A nanobody against a bacterial PIN domain protein

The nanobody covered a surface of helices and loops on its target, a bacterial PIN domain-containing protein. Its framework lay against an early helix and the polar loop following it, CDR2 rested where a later loop enters a helix, and CDR3 reached toward the far end of that helix. Structures and binding changes alike came from a computational model assessing predicted interfaces, and none was measured.

Target sequence: MTGLDTNVLLRYLTQDDPAQFRRAAALIDEVVARGERCAIGVVVCCELVWVLRDKYGADRATVAGVLEAILRTTHFVVEDKDLVRRALEDYRRGPGDFADYLMGWRNRRAGCESTATFDRALKGSDLFVLL

Starting nanobody: QVQLQESGGGLVQAGGSLRLSCAASGYISNIILMGWYRQAPGKEREFVAAIFGSGFAFYADSVKGRFTISRDNAKNTVYLQMNSLKPEDTAVYYCAALVLGKNSKRYWGQGTQVTVSS

The predicted pose of the binder on its target:
Amino acid sequence: MTGLDTNVLLRYLTQDDPAQFRRAAALIDEVVARGERCAIGVVVCCELVWVLRDKYGADRATVAGVLEAILRTTHFVVEDKDLVRRALEDYRRGPGDFADYLMGWRNRRAGCESTATFDRALKGSDLFVLL
Amino acid sequence: QVQLQESGGGLVQAGGSLRLSCAASGYISNIILMGWYRQAPGKEREFVAAIFGSGFAFYADSVKGRFTISRDNAKNTVYLQMNSLKPEDTAVYYCAALVLGKNSKRYWGQGTQVTVSS
Repeated sequence: MTGLDTNVLLRYLTQDDPAQFRRAAALIDEVVARGERCAIGVVVCCELVWVLRDKYGADRATVAGVLEAILRTTHFVVEDKDLVRRALEDYRRGPGDFADYLMGWRNRRAGCESTATFDRALKGSDLFVLL
Repeated sequence: QVQLQESGGGLVQAGGSLRLSCAASGYISNIILMGWYRQAPGKEREFVAAIFGSGFAFYADSVKGRFTISRDNAKNTVYLQMNSLKPEDTAVYYCAALVLGKNSKRYWGQGTQVTVSS
């Protein structure tokens, strides 16, 4: 199983660098041909969201669509996939950031009753308590 | 299992305009991105513009402000409106689609020639 870093995944998805896309696609094709899968960590999911929003200027609906497509991809193994999916649901319905919702879900799985935050955008989530 | 059909290429004078089309058919439900790439003789294929299913578009710096990509989801077609064309825009233009899902794969069209004369 081979892990994908954020830039490899980004070039594969956006394809705006043809040389890097060819190399990323060749790697992914080789891994799948061996009967293996590619691992995508939660850090990579969060970095991808940030890059699409900040560097590409993508809106929330676009970012959510990309994450959904990644979650549907059978040869991608997403770390904490169930929590990533719940964070994606929260991201679609509320004004908070994807990484914050994911952090809140991961803290809850770790046994936290809530996550303390100064970010008022998170006030609608049961995962958080505002200070 | 995705077929891409390009159209709209041709010869145009510098400063002129062309509109390219790319129609997708086959197993199209998992296309997340469609875009345009170009290759001039002796050069590597380069990115021009791409658009997500959401309608969000992004561009190479060399074409920003002159080219516009758009899509008609009902027709599964993307368009590249190319304005203020320059001789350096001369290339074969390729449509591409990225499918994610059970079969993550990039598909290419056959290419359409764009020639910009001085």

Residues were numbered sequentially along each chain, without an antibody numbering scheme. Each mutant was made from, and compared with, the best design so far, called the incumbent. Edits always refer to the binder.

The first mutant combined L33R and G101R. The binder's L33, in CDR1, had rested against target T14, while G101, in CDR3, had only grazed target R72 through H75. With these edits made, binding was likely to be far poorer. The model could not place the mutant reliably. A long, charged arginine may have been hard to fit at either site, but the two edits could not be separated.

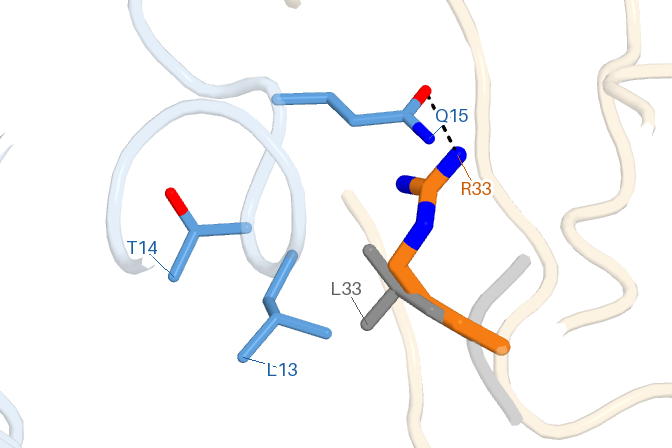
L33R beside target L13, T14 and Q15, with the old side chain in gray, the new one in orange and target residues in blue. Only one of the repeated predictions is pictured each time, with dashes for its possible hydrogen bonds; some don't hold up in repeat predictions, and the text doesn't count them.

L100N put a polar amide in place of a CDR3 leucine that had leaned on target A69. It was annotated as probably a neutral change, and the incumbent stayed. The nanobody adopted a different pose, in which N100 hydrogen-bonded to target D16 and lay against target Y56. The tie therefore said little about whether asparagine suited the original site.

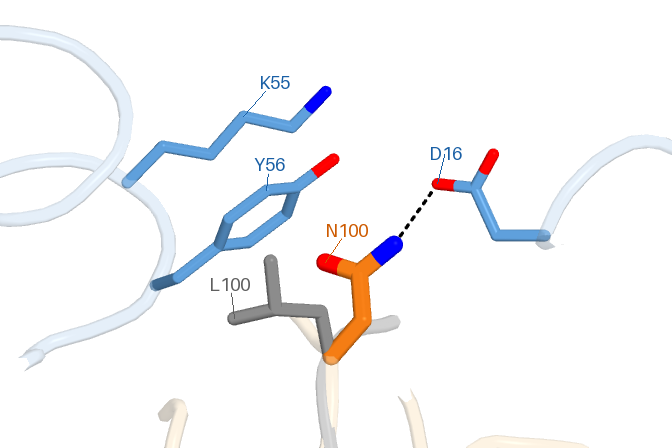
L100N with target D16, K55 and Y56, the old binder laid onto the new pose.

L100I exchanged the same leucine, the partner of target A69, for its isomer. Adding it was expected to make binding weaker. No dependable pose emerged. Isoleucine is just as hydrophobic but branches closer to the backbone, so shape probably mattered to the fit or to the loop's conformation.

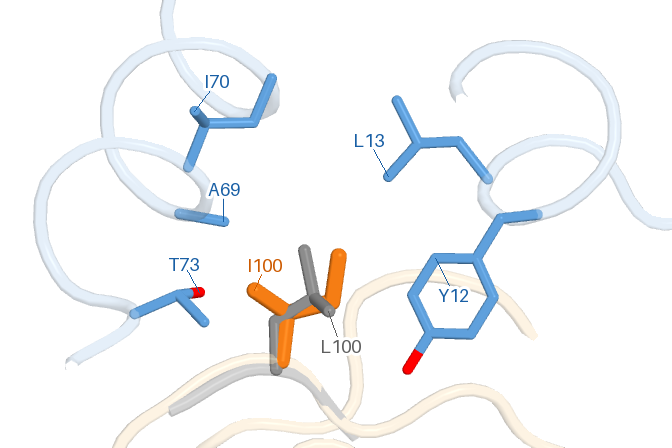
L100I with target Y12, L13, A69, I70 and T73.

F58Y and K102D came together. The binder's F58, in CDR2, had sat against target T14, D16 and Y56, and K102, in CDR3, had brushed target T74 and H75. This variant's affinity was estimated to be far higher than the incumbent's, and both edits were carried forward. Y58 kept the ring's contacts and added a hydrogen bond to the backbone of target T14, while D102 only skimmed target R72 and T74. The new hydroxyl was an appealing explanation, but the charge reversal near target R72 may also have helped, and neither edit was tried alone.

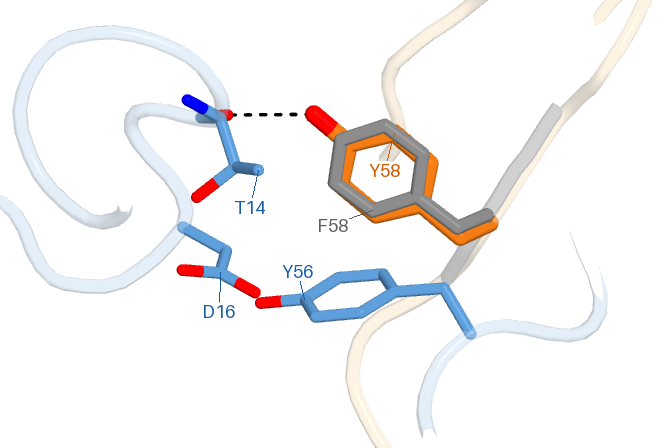
F58Y with target T14, D16 and Y56.

F56L removed a CDR2 ring that had spread over target Y56, G57, A58 and T62. Relative to the new incumbent, predicted binding deteriorated sharply. The leucine kept the other partners but no longer reached target G57, and binder L33 lost its contact with target Q15. Hydrogen bonds appeared from binder N30, Y37 and the G101 backbone to target R72, Q15 and T73, respectively, without making up the difference. A flat ring probably covered this turn better than a branched chain could.

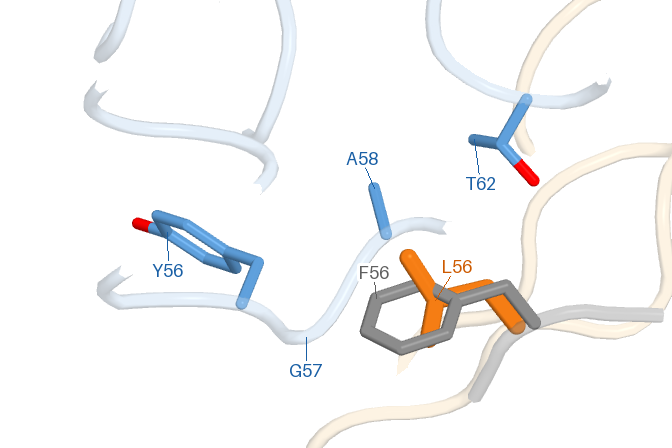
F56L with target Y56, G57, A58 and T62.

S104H enlarged a CDR3 serine that, in the incumbent, had only light contact with target Y12, T73 and H75. The computed verdict was reduced binding. Yet H104 nestled against target I28 and H75 and hydrogen-bonded to the latter, and binder Y37 and the G101 backbone gained hydrogen bonds to target Q15 and T73. The contacts did not explain the loss.

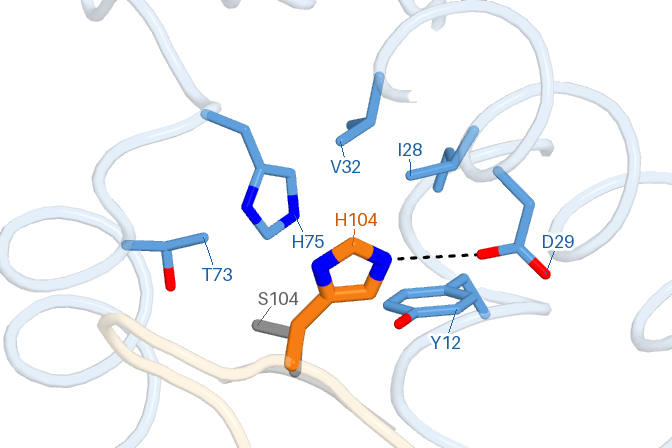
S104H with target Y12, I28, D29, V32, T73 and H75.

The next mutant carried L33W and F56Y. The binder's L33 had touched target T14 and Q15, and F56 had covered target Y56 through A58 along with T62. With both edits made, binding was likely to be much poorer. The model settled on no trustworthy arrangement. The bulky tryptophan may have crowded the interface, or the added hydroxyl may have lacked a partner, so tyrosine's own effect remained unknown.

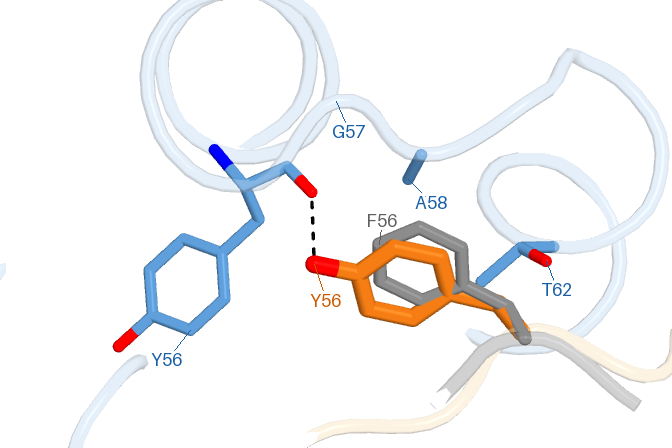
The binder's F56Y edit with target Y56, G57, A58 and T62.

S54D put a charge on a CDR2 serine that had both touched and hydrogen-bonded to target T62. It was annotated as probably a far worse binder. D54 lost the hydrogen bond and hardly met the threonine. Target T14 traded its contact with binder L33 for one with binder F52, and the binder's G101 backbone bonded to target T73. The site seemed to suit a small, neutral hydroxyl better than a carboxylate, which is costly to strip of water.

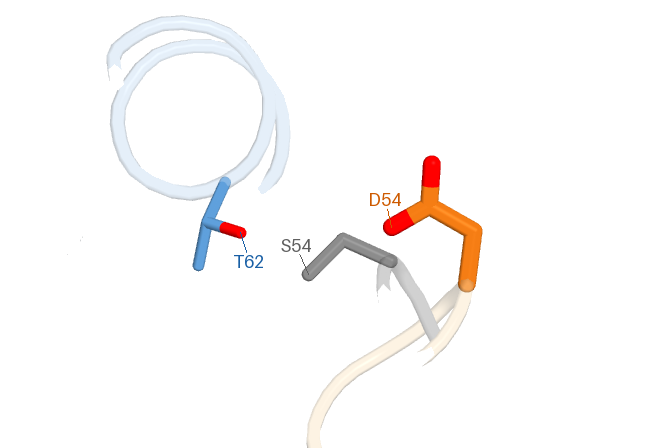
S54D with target T62.

F56I was paired with R106Q. The binder's F56 had lain over the turn around target G57, and R106, in CDR3, had hydrogen-bonded to target Q15 while resting against Q15 and F21. Adding the pair was expected to make binding far weaker. Q106 preserved the arginine's contacts, whereas I56 only skirted target Y56 through D59 and T62. Binder S54 also stopped packing against target T62, though the G101 backbone bond to target T73 appeared again. The loosened CDR2 pointed toward F56I, but a cost from losing the arginine's charge could not be excluded.

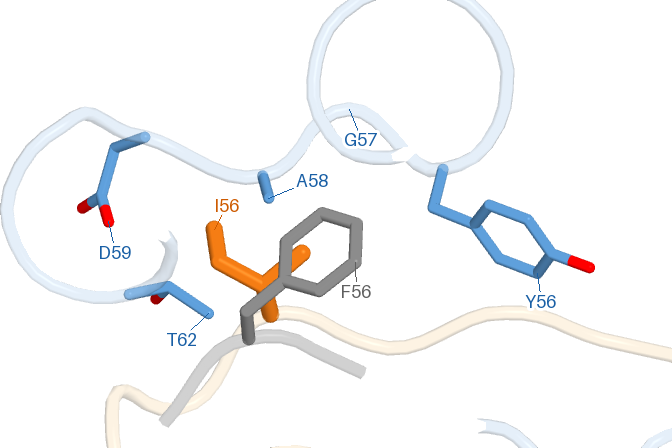
F56I with target Y56, G57, A58, D59 and T62.

I32L and F52I were made together. The binder's I32, in CDR1, had been in marginal contact with target L13 and A69, while F52, in CDR2, had pressed against target T62 and V66. The variant's affinity was estimated to be far below the incumbent's. Its position on the target was uncertain. Losing a broad ring from the helix face seemed the likelier cause, although I32L might have disturbed CDR1.

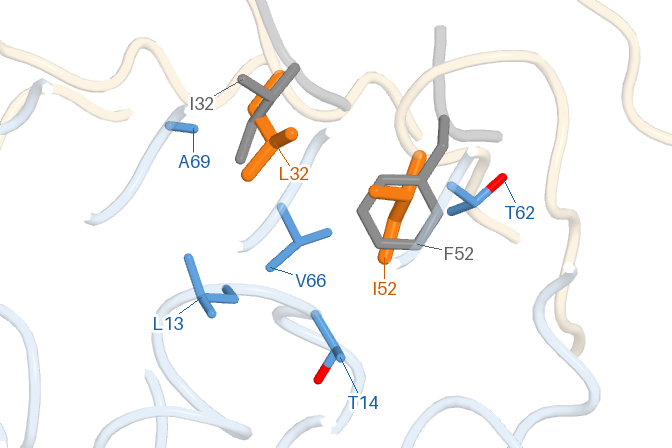
F52I and I32L with target L13, T14, T62, V66 and A69.

F56S and R106G shortened both the ring over target Y56 through A58 and the arginine beside target Q15 and F21. Relative to the incumbent, predicted binding deteriorated. S56 touched and hydrogen-bonded to target T62 but left the turn uncovered, and G106 made no lasting contact. The new bond apparently could not repay the surface lost at the two sites.

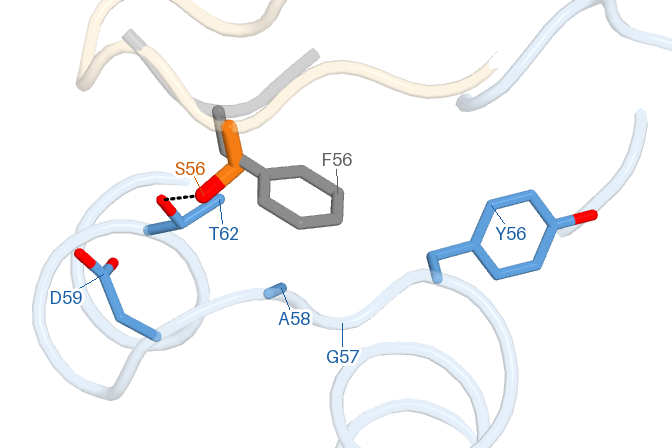
F56S with target Y56, G57, A58, D59 and T62.

F56S was also combined with Y58G, removing both the ring over the target's G57 turn and the tyrosine that had met target T14, D16 and Y56. The computed verdict was greatly reduced binding. No credible pose was found. Both rings had leaned on target Y56, so their joint removal probably stripped CDR2 of much of its grip.

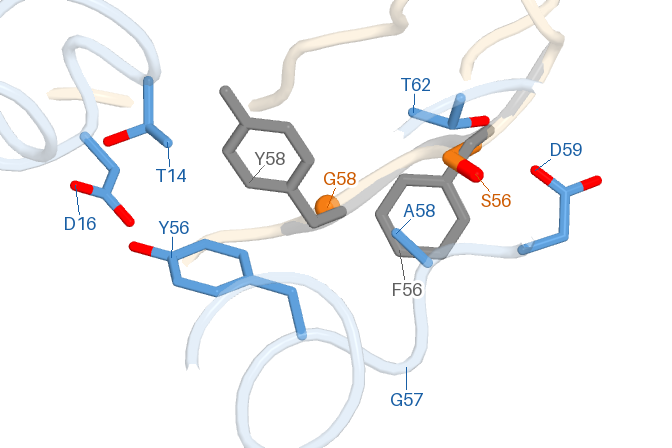
F56S and Y58G with target T14, D16, Y56, G57, A58, D59 and T62, the mutant laid onto the earlier design's pose.

L100Y placed a large aromatic where the binder's leucine had met target A69. With this edit made, binding was likely to be far poorer. The model could not dock the mutant with confidence. As none of asparagine, isoleucine and tyrosine had clearly kept the original pose, the site appeared to need leucine's particular size and shape.

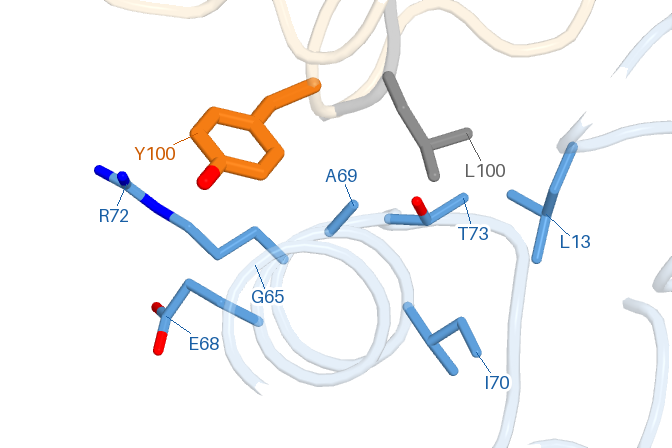
L100Y with target L13, G65, E68, A69, I70, R72 and T73.

F52D replaced the binder's ring against target T62 and V66 with a short acid. It was annotated as probably a much worse binder. The placement was again unreliable. A carboxylate facing a valine would give up hydrophobic contact and bury a charge, and this lone edit supported the earlier suspicion that F52 mattered.

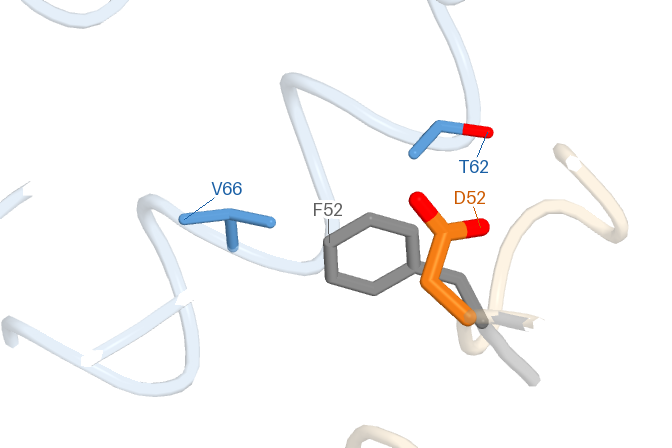
F52D with target T62 and V66, the mutant laid onto the earlier design's pose.

F56L returned alongside R106Y, changing the ring over the target's G57 turn and the arginine bonded to target Q15. Adding both was expected to make binding much weaker. No firm pose resulted. F56L alone had already been very costly but had kept a pose, which hinted that the tyrosine unsettled the interface further.

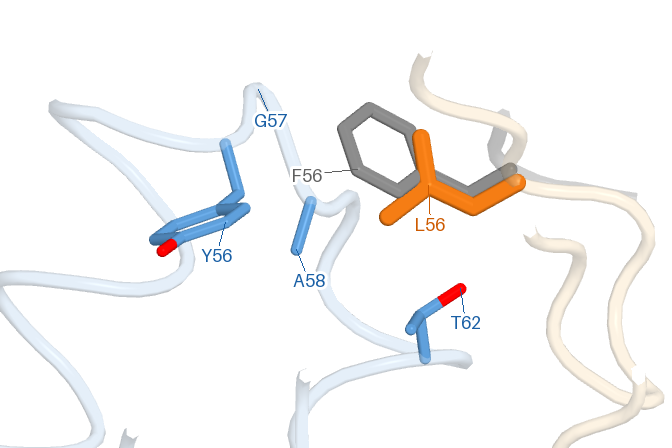
F56L with target Y56, G57, A58 and T62.

F56S was then made alone, taking the ring away from target Y56, G57, A58 and T62. Its affinity was estimated to be far lower than the incumbent's. The model gave it no secure placement, consistent with a need for the ring. Why the same edit had done less harm in company with R106G was unexplained.

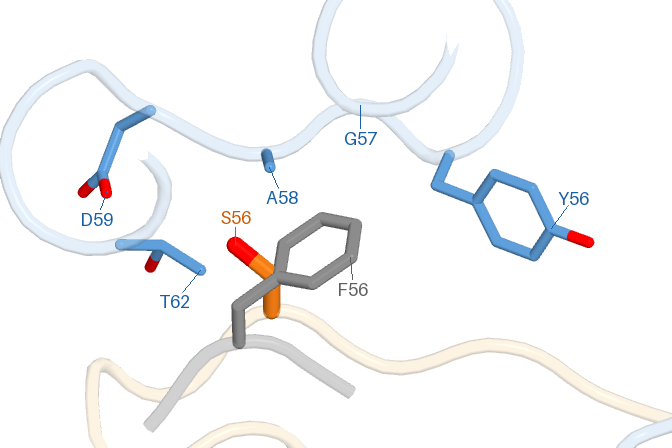
F56S with target Y56, G57, A58, D59 and T62.

G53L added a side chain between the binder's F52 and S54, at a CDR2 glycine with no consistent target contact. Relative to the incumbent, predicted binding improved greatly, and the edit was kept. L53 made no consistent contact either, but the backbone of binder L100, over in CDR3, gained a hydrogen bond to target R72. The effect was presumably indirect. Leucine may have restrained CDR2 or supported the neighboring loops, though the contacts did not establish how.

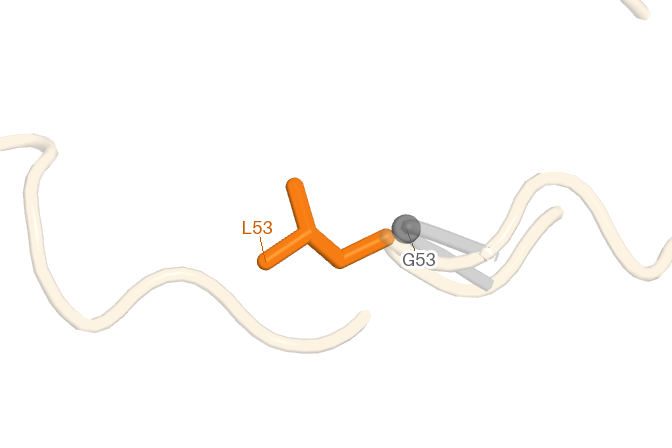
G53L, with no target residue close enough to be drawn.

The best design overall carried G53L, F58Y and K102D. It was predicted to bind far better than the starting nanobody, and its interface was modelled with confidence.

Final nanobody: QVQLQESGGGLVQAGGSLRLSCAASGYISNIILMGWYRQAPGKEREFVAAIFLSGFAYYADSVKGRFTISRDNAKNTVYLQMNSLKPEDTAVYYCAALVLGDNSKRYWGQGTQVTVSS

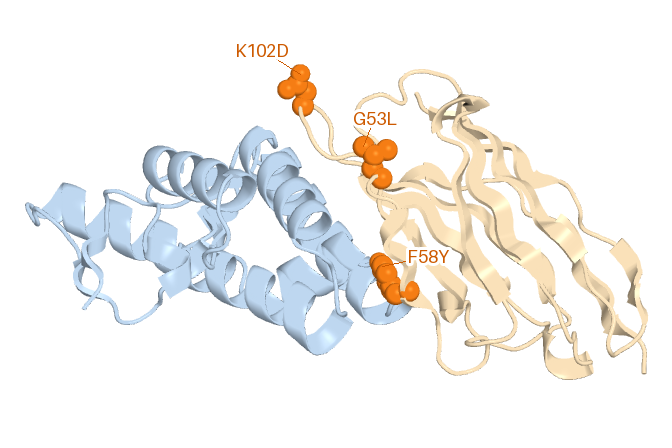
The whole final complex, with the target in pale blue, the binder in pale orange and the side chains that differ from the start as orange spheres.

Against this target, the predictions favored an aromatic CDR2. That meant the binder's F52 on target T62 and V66, F56 across target Y56 through A58, and Y58 beside target T14, D16 and Y56, with a hydrogen bond to the T14 backbone. They also favored a small hydroxyl at binder position 54 for target T62, and leucine at position 53, away from direct contact.

The target's stretch from L13 to F21 was held by the binder's L33, Y37, F47, L98 and R106, a mix of hydrophobic surfaces and hydrogen-bonding groups. Of these, Y37, F47 and L98 were never varied, and the others only in pairs of edits. In CDR3, the predictions favored leucine at position 100, against target Y12 and A69, with the backbone of binder residues 100 to 102 hydrogen-bonding to target R72 and T74. They argued against smaller, nonaromatic replacements for F52 or F56, acids at 52 or 54, isoleucine or tyrosine at 100 and histidine at 104, and, less certainly, against arginine or tryptophan at 33.